Q: The target is a GCN5-related N-acetyltransferase from Aquitalea, and the binder is a 71-residue minibinder.

Target sequence: MTIIIRPANYQDVPALTALTEEMGYPSDSQALSERLTMLLGSPDLHQLWVAEIEGEVAGWLHAFWRPLLESPAAVEIGGLAVGLRWRRRGAGRALVHVAERWARTKGATTVTLRAAIHRDEAPDFYQHQGYQLSPGQKTFRKQLGDTH

Starting binder: DDDDDDDVNVTFYFDETALVRDADGELKRYRVYGGIEFKLNDDGDVTEPSVVVVVAVDDDGVIVAVYEEVN

Backbone model:
């Protein structure tokens, strides 16, 4: 069986919408298309790949370049989804490998992610790929008003 | 495919900017695109030599290099 990994494009919007809703995020095809436009418009900062199996889009991965002042720059996996019918066929491993390759081309020495985001991603999947759990961090959030 | 199987065949198509040493020996930024074929094991490591075909294109769309390599 062969998995094809390629950059996402606008023809993928219906499949991306379905996969994103399946992972538990409410999805609106128009809103997703607008977010895709933002990602595709900055390819030096963001990459979005799809995995195809048997001519169908089976999964996607979003990775982004994350420079920091206080530590070396890294690439972060912002999201990964593999359709339920395509699980256990290696699409997730293939997508992660491609993200790691892209990170090397950027000169990053690490790839990071935050696994608490997704129920469809088991910690075992990443640990089997050589990822190590790092110390926990707290997330603080503030809603911003319009004018200030 | 509900088993443990292991290795998967991958074809990765890419289209990116890279530093390429051109025919004059100068290191320049080009658009490069092509495909890589490889096999991954269960740990995510490459287990077979990959086949790489890479095309480098200048700003006018002229092909300035083509590489094909089997590792």
């Amino acid at each position: 069986m062969t998995i094809i990994i390629r950059p996402a494009n606008y023809q993928d919007v219906p499949a991306l919408t379905a996969l994103t809703e399946e992972m538990g995020y409410p999805s609106d095809s128009q809103a997703l298309s607008e977010r895709l436009t933002m990602l595709l418009g900055s390819p030096d900062l963001h990459q979005l790949w799809v995995a195809e199996i048997e001519g169908e889009v089976a999964g996607w991965l979003h990775a982004f370049w994350r420079p920091l002042l206080e530590s070396p720059a890294a690439v972060e996996i912002g999201g990964l989804a593999v359709g339920l019918r395509w699980r256990r066929r290696g699409a997730g491993r293939a997508l992660v490998h491609v993200a790691e390759r892209w990170a090397r081309t950027k000169g990053a020495t690490t790839v990071t992610l935050r696994a608490a985001i997704h129920r469809d991603e088991a910690p075992d999947f990443y640990q089997h790929q050589g990822y190590q759990l790092s110390p926990g961090q707290k997330t603080f959030r503030k809603q911003l008003g319009d004018t200030h | 495919d509900d088993d443990d199987d292991d290795d998967v065949n991958v074809t990765f198509y890419f289209d990116e900017t890279a530093l390429v040493r051109d025919a004059d020996g100068e290191l320049k930024r080009y658009r490069v695109y092509g495909g890589i074929e490889f096999k991954l094991n269960d740990d995510g490591d490459v287990t077979e030599p990959s086949v790489v075909v890479v095309v480098a294109v200048d700003d006018d769309g002229v092909i300035v290099a083509v590489y094909e390599e089997v590792n």

How does the binder sit?

A: Its first strand pairs with a target strand, with backbone hydrogen bonds from binder Asn9, Thr11 and Tyr13 to target Ile3 and Ile5. Binder Val10, Phe12, Ile36, Phe38 and Leu40 cover a neighbouring target helix, where binder Glu16 forms a salt bridge with target Arg101. All structures and binding effects here are computed, and would take experiments to confirm.

Q: What do the binder swaps D2Y+F14M do?

A: They are predicted to weaken binding greatly. Binder Asp2 only grazes target Arg88, as Phe14 does target Arg101. The new design has no reliable placement, and such faint contacts don't explain why.

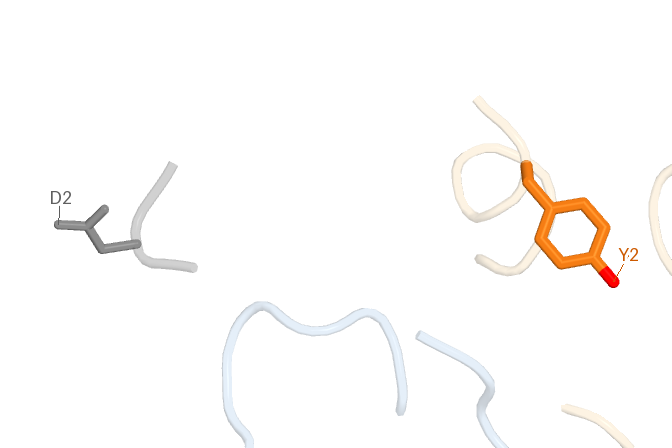
D2Y overlaid on the parent's pose, old side chain gray and new orange; target residues, blue in close-ups, are too distant to appear. Here and below, any dashes link polar atoms that lie close in one sampled model; some don't hold up in repeat predictions, and the text doesn't count them.

Q: And F12Y+F38Y+D43T?

A: Predicted binding is sharply reduced, leaving the pose uncertain. In the parent, Phe12 lies against target Ile5, Val98 and Arg101, Phe38 meets target His97, and Asp43 hydrogen-bonds to target His128. Burying a tyrosine hydroxyl without a partner may be costly.

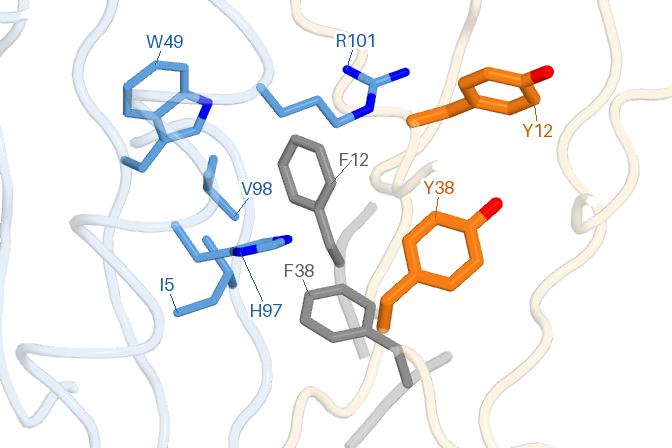
F12Y+F38Y on the parent's pose, with target Ile5, His97, Val98 and Arg101.

Q: What about T11I+F12A+V55I?

A: Predicted binding is essentially unchanged, so the parent stays. Binder Ile11 adds packing against target Thr2 and Ile4, Ala12 retains only target Ile5, and position 55 makes no lasting contact. The binder shifts and loses its hydrogen bonds to target Arg93, so gains and losses may cancel.

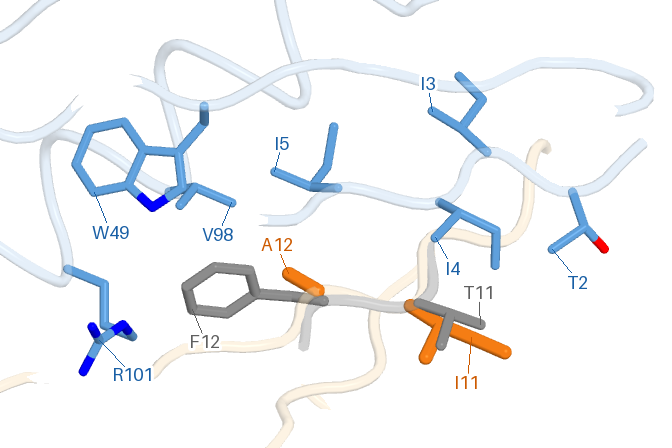
T11I+F12A with target Thr2, Ile4, Ile5, Val98 and Arg101.

Q: How does V8S+F12Y+G44F fare?

A: It is predicted to weaken binding severely, and no dependable pose emerges. Serine would give up binder Val8's hydrophobic contact with target Ile3, while phenylalanine may not fit where binder Gly44 skims target His97 and Gln129. Tyrosine at 12 is again a suspect.

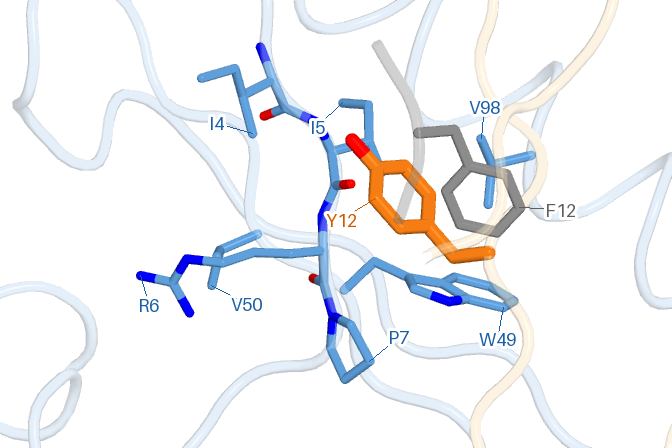
F12Y on the parent's pose, with target Ile5, Trp49 and Val98.

Q: And T11I+L19Y?

A: Predicted binding stays about level, and neither swap is kept. Binder Ile11 preserves the strand pairing and meets target Thr2, while Tyr19 just reaches target Asp44. Again the binder shifts and gives up its hydrogen bonds to target Arg93.

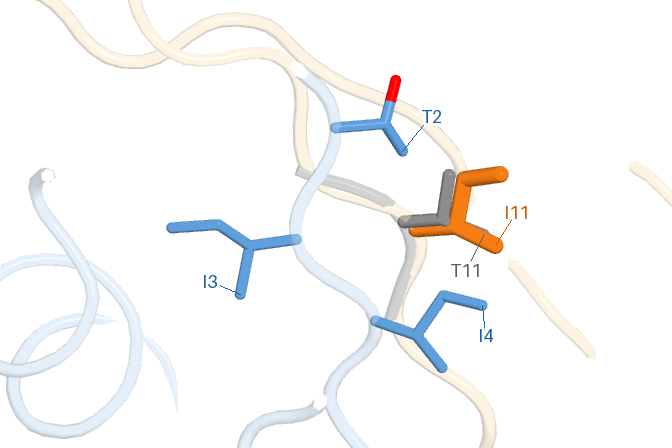
T11I with target Thr2, Ile3 and Ile4.

Q: What happens with T11S+F12Y+L40F?

A: Predicted binding is greatly reduced, with no trustworthy placement. Serine favors strands less than threonine, and phenylalanine could crowd binder Leu40's site against target Ala94 and His97. F12Y recurs in these steep losses, though never alone.

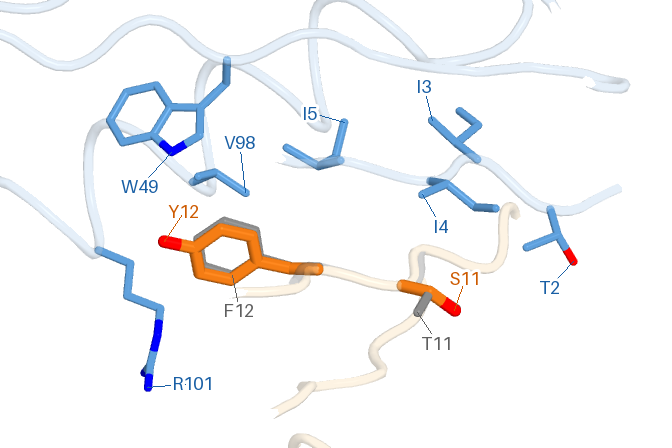
T11S+F12Y with target Ile3, Ile5, Val98 and Arg101.

Q: What about D6K+V10F?

A: The pair is predicted to weaken binding drastically, leaving the pose unresolved. In the parent, Asp6 makes a backbone hydrogen bond to target Arg93, and Val10 rests on target Ala94. Lysine may repel that arginine, and an aromatic ring may overfill valine's space.

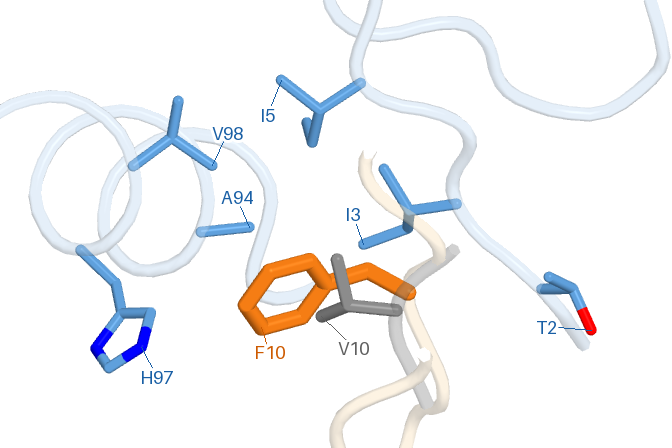
V10F with target Ile3, Ile5, Ala94, His97 and Val98.

Q: And L19Y+P49E?

A: Predicted binding is improved, and this design becomes the parent. Neither old residue holds a steady contact. Now binder Glu49 forms a salt bridge with target Arg101, Tyr19 brushes target Asp44, and Val46 meets target His97. The charge pair is the likelier cause, since L19Y brings no gain alongside T11I.

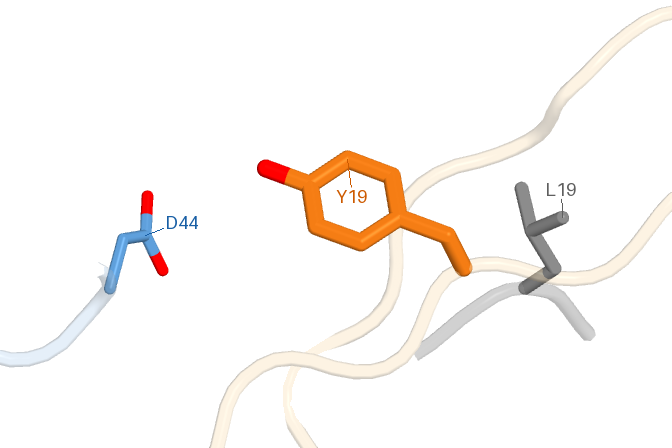
L19Y near target Asp44, with the old binder overlaid on the new pose.

Q: What does D1Y+E16Q+F38E do?

A: Predicted binding is much reduced, and the binder cannot be placed reliably. In this parent, Asp1 touches target Arg88, Glu16 skims target Trp49, Trp102 and Thr105, and Phe38 covers target His97. Trading that aromatic cover for a charge is one plausible cost.

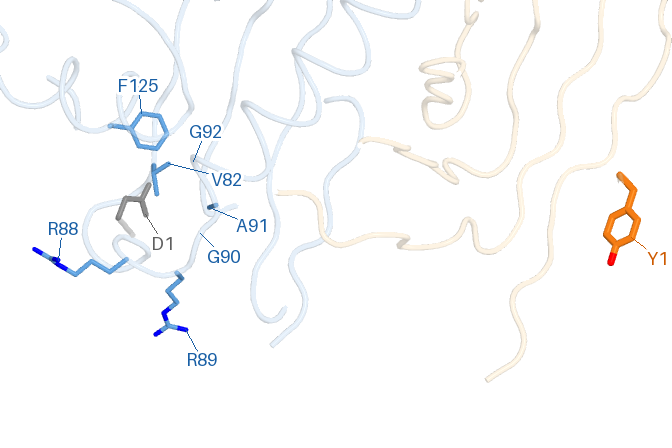
D1Y on the parent's pose, with target Arg88, Arg89 and Gly90.

Q: How about N9D+F12A+T17I?

A: It is predicted to strengthen binding and becomes the parent. Binder Asp9 extends the backbone pairing to target Met1. Ile17 trades threonine's hydrogen bond to target Asp44 for packing against target Pro43 and Asp44. Ala12 keeps only target Ile5, and the binder shifts: Phe14 meets target Arg101, and Glu16 takes over the salt bridge from Glu49. The smaller alanine may permit this reseating, but no swap is isolated.

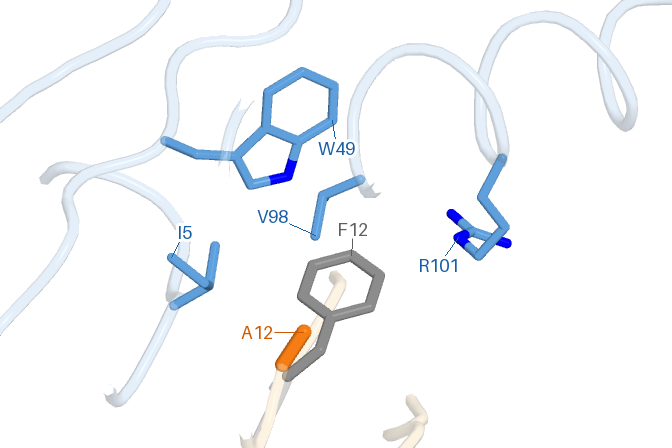
F12A with target Ile5, Trp49, Val98 and Arg101.

Q: And D15P+E16F+L40D?

A: Predicted binding is heavily reduced, with no credible pose. Binder Asp15 hardly touches the target, but proline could disrupt its strand. Phe16 cannot keep the salt bridge to target Arg101, and aspartate lacks the hydrophobic surface that Leu40 lays against target Gly90 and Arg93.

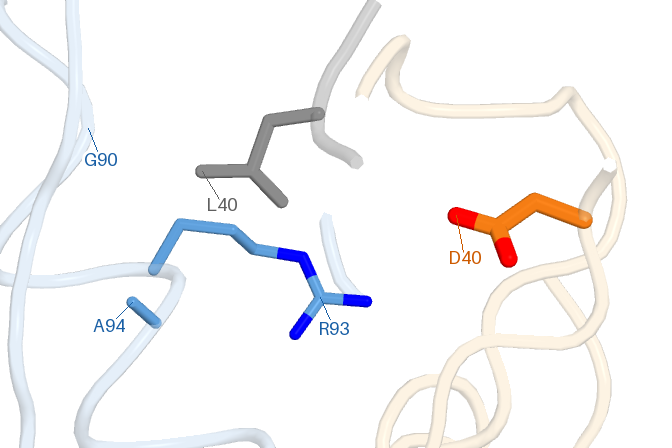
L40D on the parent's pose, with target Gly90, Arg93 and Ala94.

Q: What comes of E16R+F38Y+L40E?

A: These swaps are predicted to weaken binding greatly. Binder Arg16 touches target Thr105 in place of Arg101 and Trp102, and Tyr38 keeps target His97 but loses Ala94. Binder Glu40 and Glu49 gain salt bridges to target Arg93 and Arg101 respectively, which apparently cannot compensate.

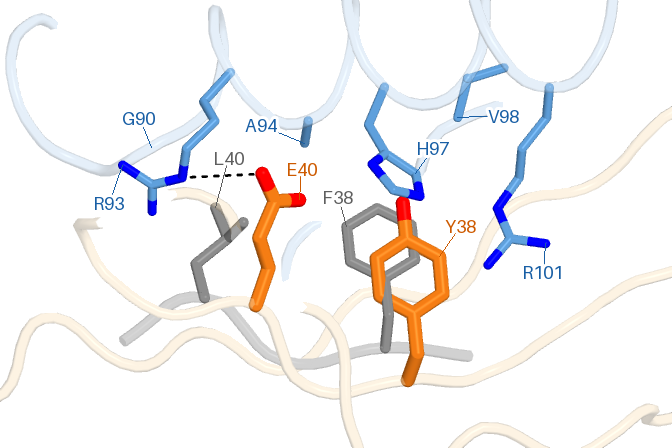
F38Y+L40E with target Gly90, Arg93, Ala94 and His97.

Q: What about T11I+A18Q+V62N?

A: Predicted binding is improved, making this the parent. Binder Ile11 keeps the backbone bonds and adds packing against target Ile4. Gln18 only grazes target Thr105, and Asn62 has no steady contact. Hydrophobic, strand-favoring isoleucine plausibly helps, though its earlier neutral showings suggest that context matters.

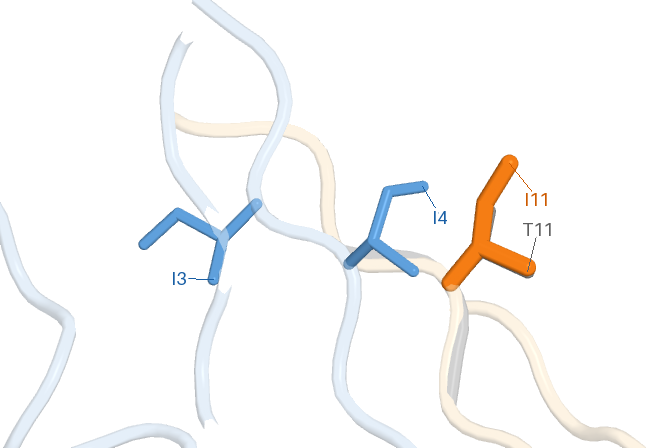
T11I with target Ile3 and Ile4.

Q: And D1S+D24N+V57I?

A: Predicted binding is about the same, so the parent stands. None of these positions steadily contacts the target before or after, although binder Tyr19 settles against target Asp44.

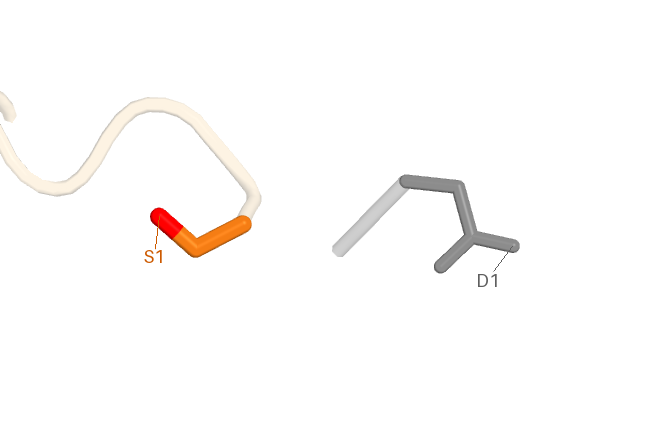
D1S with the old binder overlaid on the new pose and no target residue near enough to draw.

Q: How does I11T+I17T+V52L do?

A: It is predicted to weaken binding. Binder Thr11 loses target Ile4, and Thr17 loses target Pro43, while position 52 stays off the interface. This suggests that the isoleucines' packing is useful, without separating their contributions.

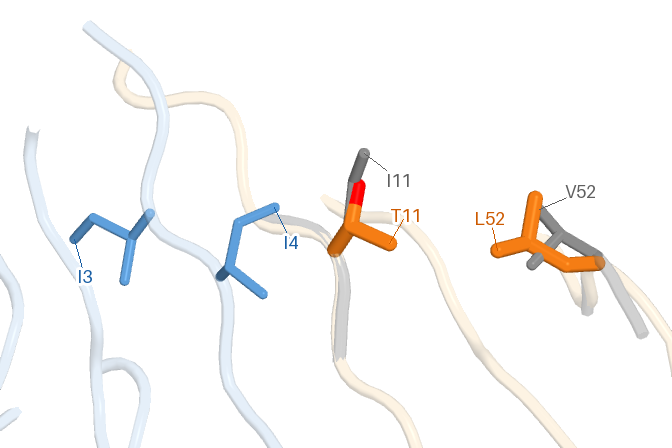
I11T+V52L with target Ile3 and Ile4.

Q: What about F14L+I17L+E49A?

A: Predicted binding is sharply reduced. Binder Leu14 still meets target Arg101, but Leu17 loses target Pro43, and Ala49 drops the hydrogen bond that Glu49 now makes to target His97. Side-chain shape and that polar contact may both matter.

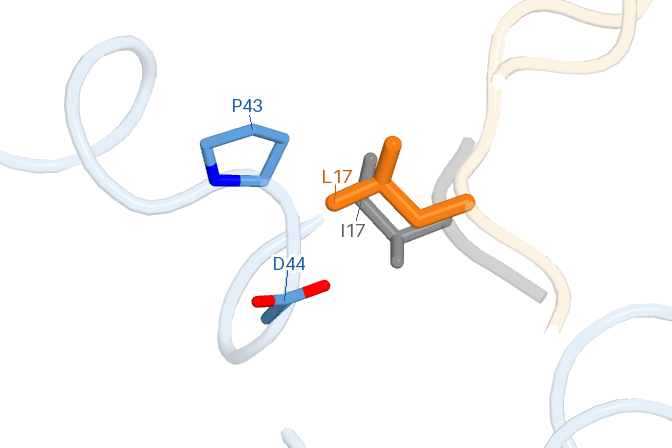
I17L with target Pro43 and Asp44.

Q: And A12V+I36L+F38E?

A: This design is predicted to weaken binding. The pose shifts, with binder Val12 meeting target Val98 instead of Ile5, and Leu36 scarcely reaching target Arg101. Binder Glu38 hydrogen-bonds to target His97 but loses Ala94, perhaps a poor exchange for aromatic packing.

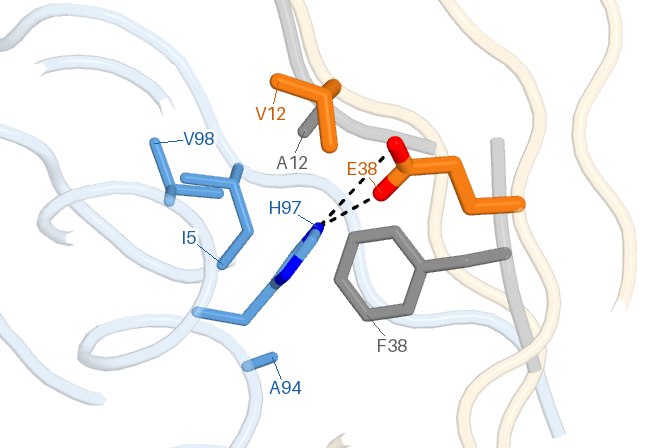
A12V+F38E with target Ile5, Ala94, His97 and Val98.

Q: What does I36L+V51L do?

A: Predicted binding is reduced. Binder Leu36 still lies against target Arg101, which Leu51 now brushes, so the contacts offer no clear explanation. Both swaps remove beta-branched residues, which may support the binder's sheet.

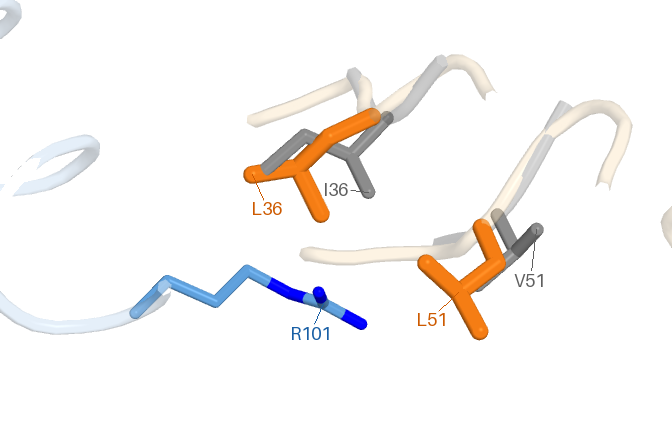
I36L+V51L with target Arg101.

Q: Which design is best overall?

A: The one carrying N9D+T11I+F12A+T17I+A18Q+L19Y+P49E+V62N. Its predicted binding is greatly improved over the start, and its interface is modelled with confidence.

Final binder: DDDDDDDVDVIAYFDEIQYVRDADGELKRYRVYGGIEFKLNDDGDVTEESVVVVVAVDDDGNIVAVYEEVN

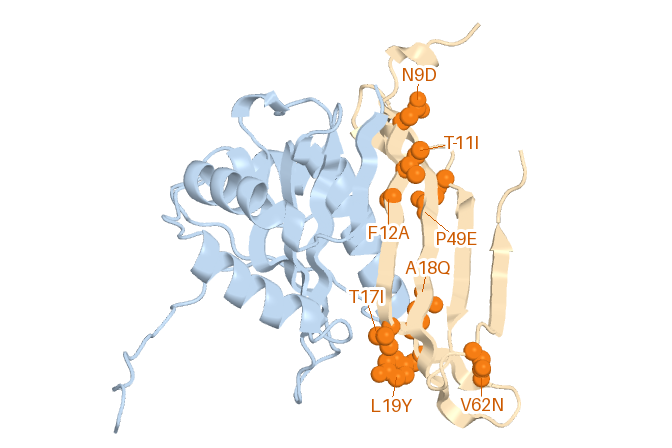
The whole final complex, target pale blue and binder pale orange, with side chains that differ from the start as orange spheres.

Q: What does this target want from a binder?

A: The predictions favor a strand paired with target Met1, Ile3 and Ile5, carrying valines at binder positions 8 and 10, isoleucine at 11, a small alanine at 12 and tyrosine at 13. Farther along, binder Ile17 suits the target's Pro43 and Asp44 loop. Against the helix, they favor hydrophobic binder Phe14, Ile36, Phe38 and Leu40, flanked by Glu16 and Glu49 for target Arg101 and His97.

They disfavor designs with tyrosine at 12 or 38, aromatic bulk at 10, 40 or 44, acids at 38 or 40, leucine at 36, or a replacement for Glu16. Because the swaps always come in groups, each preference remains an inference.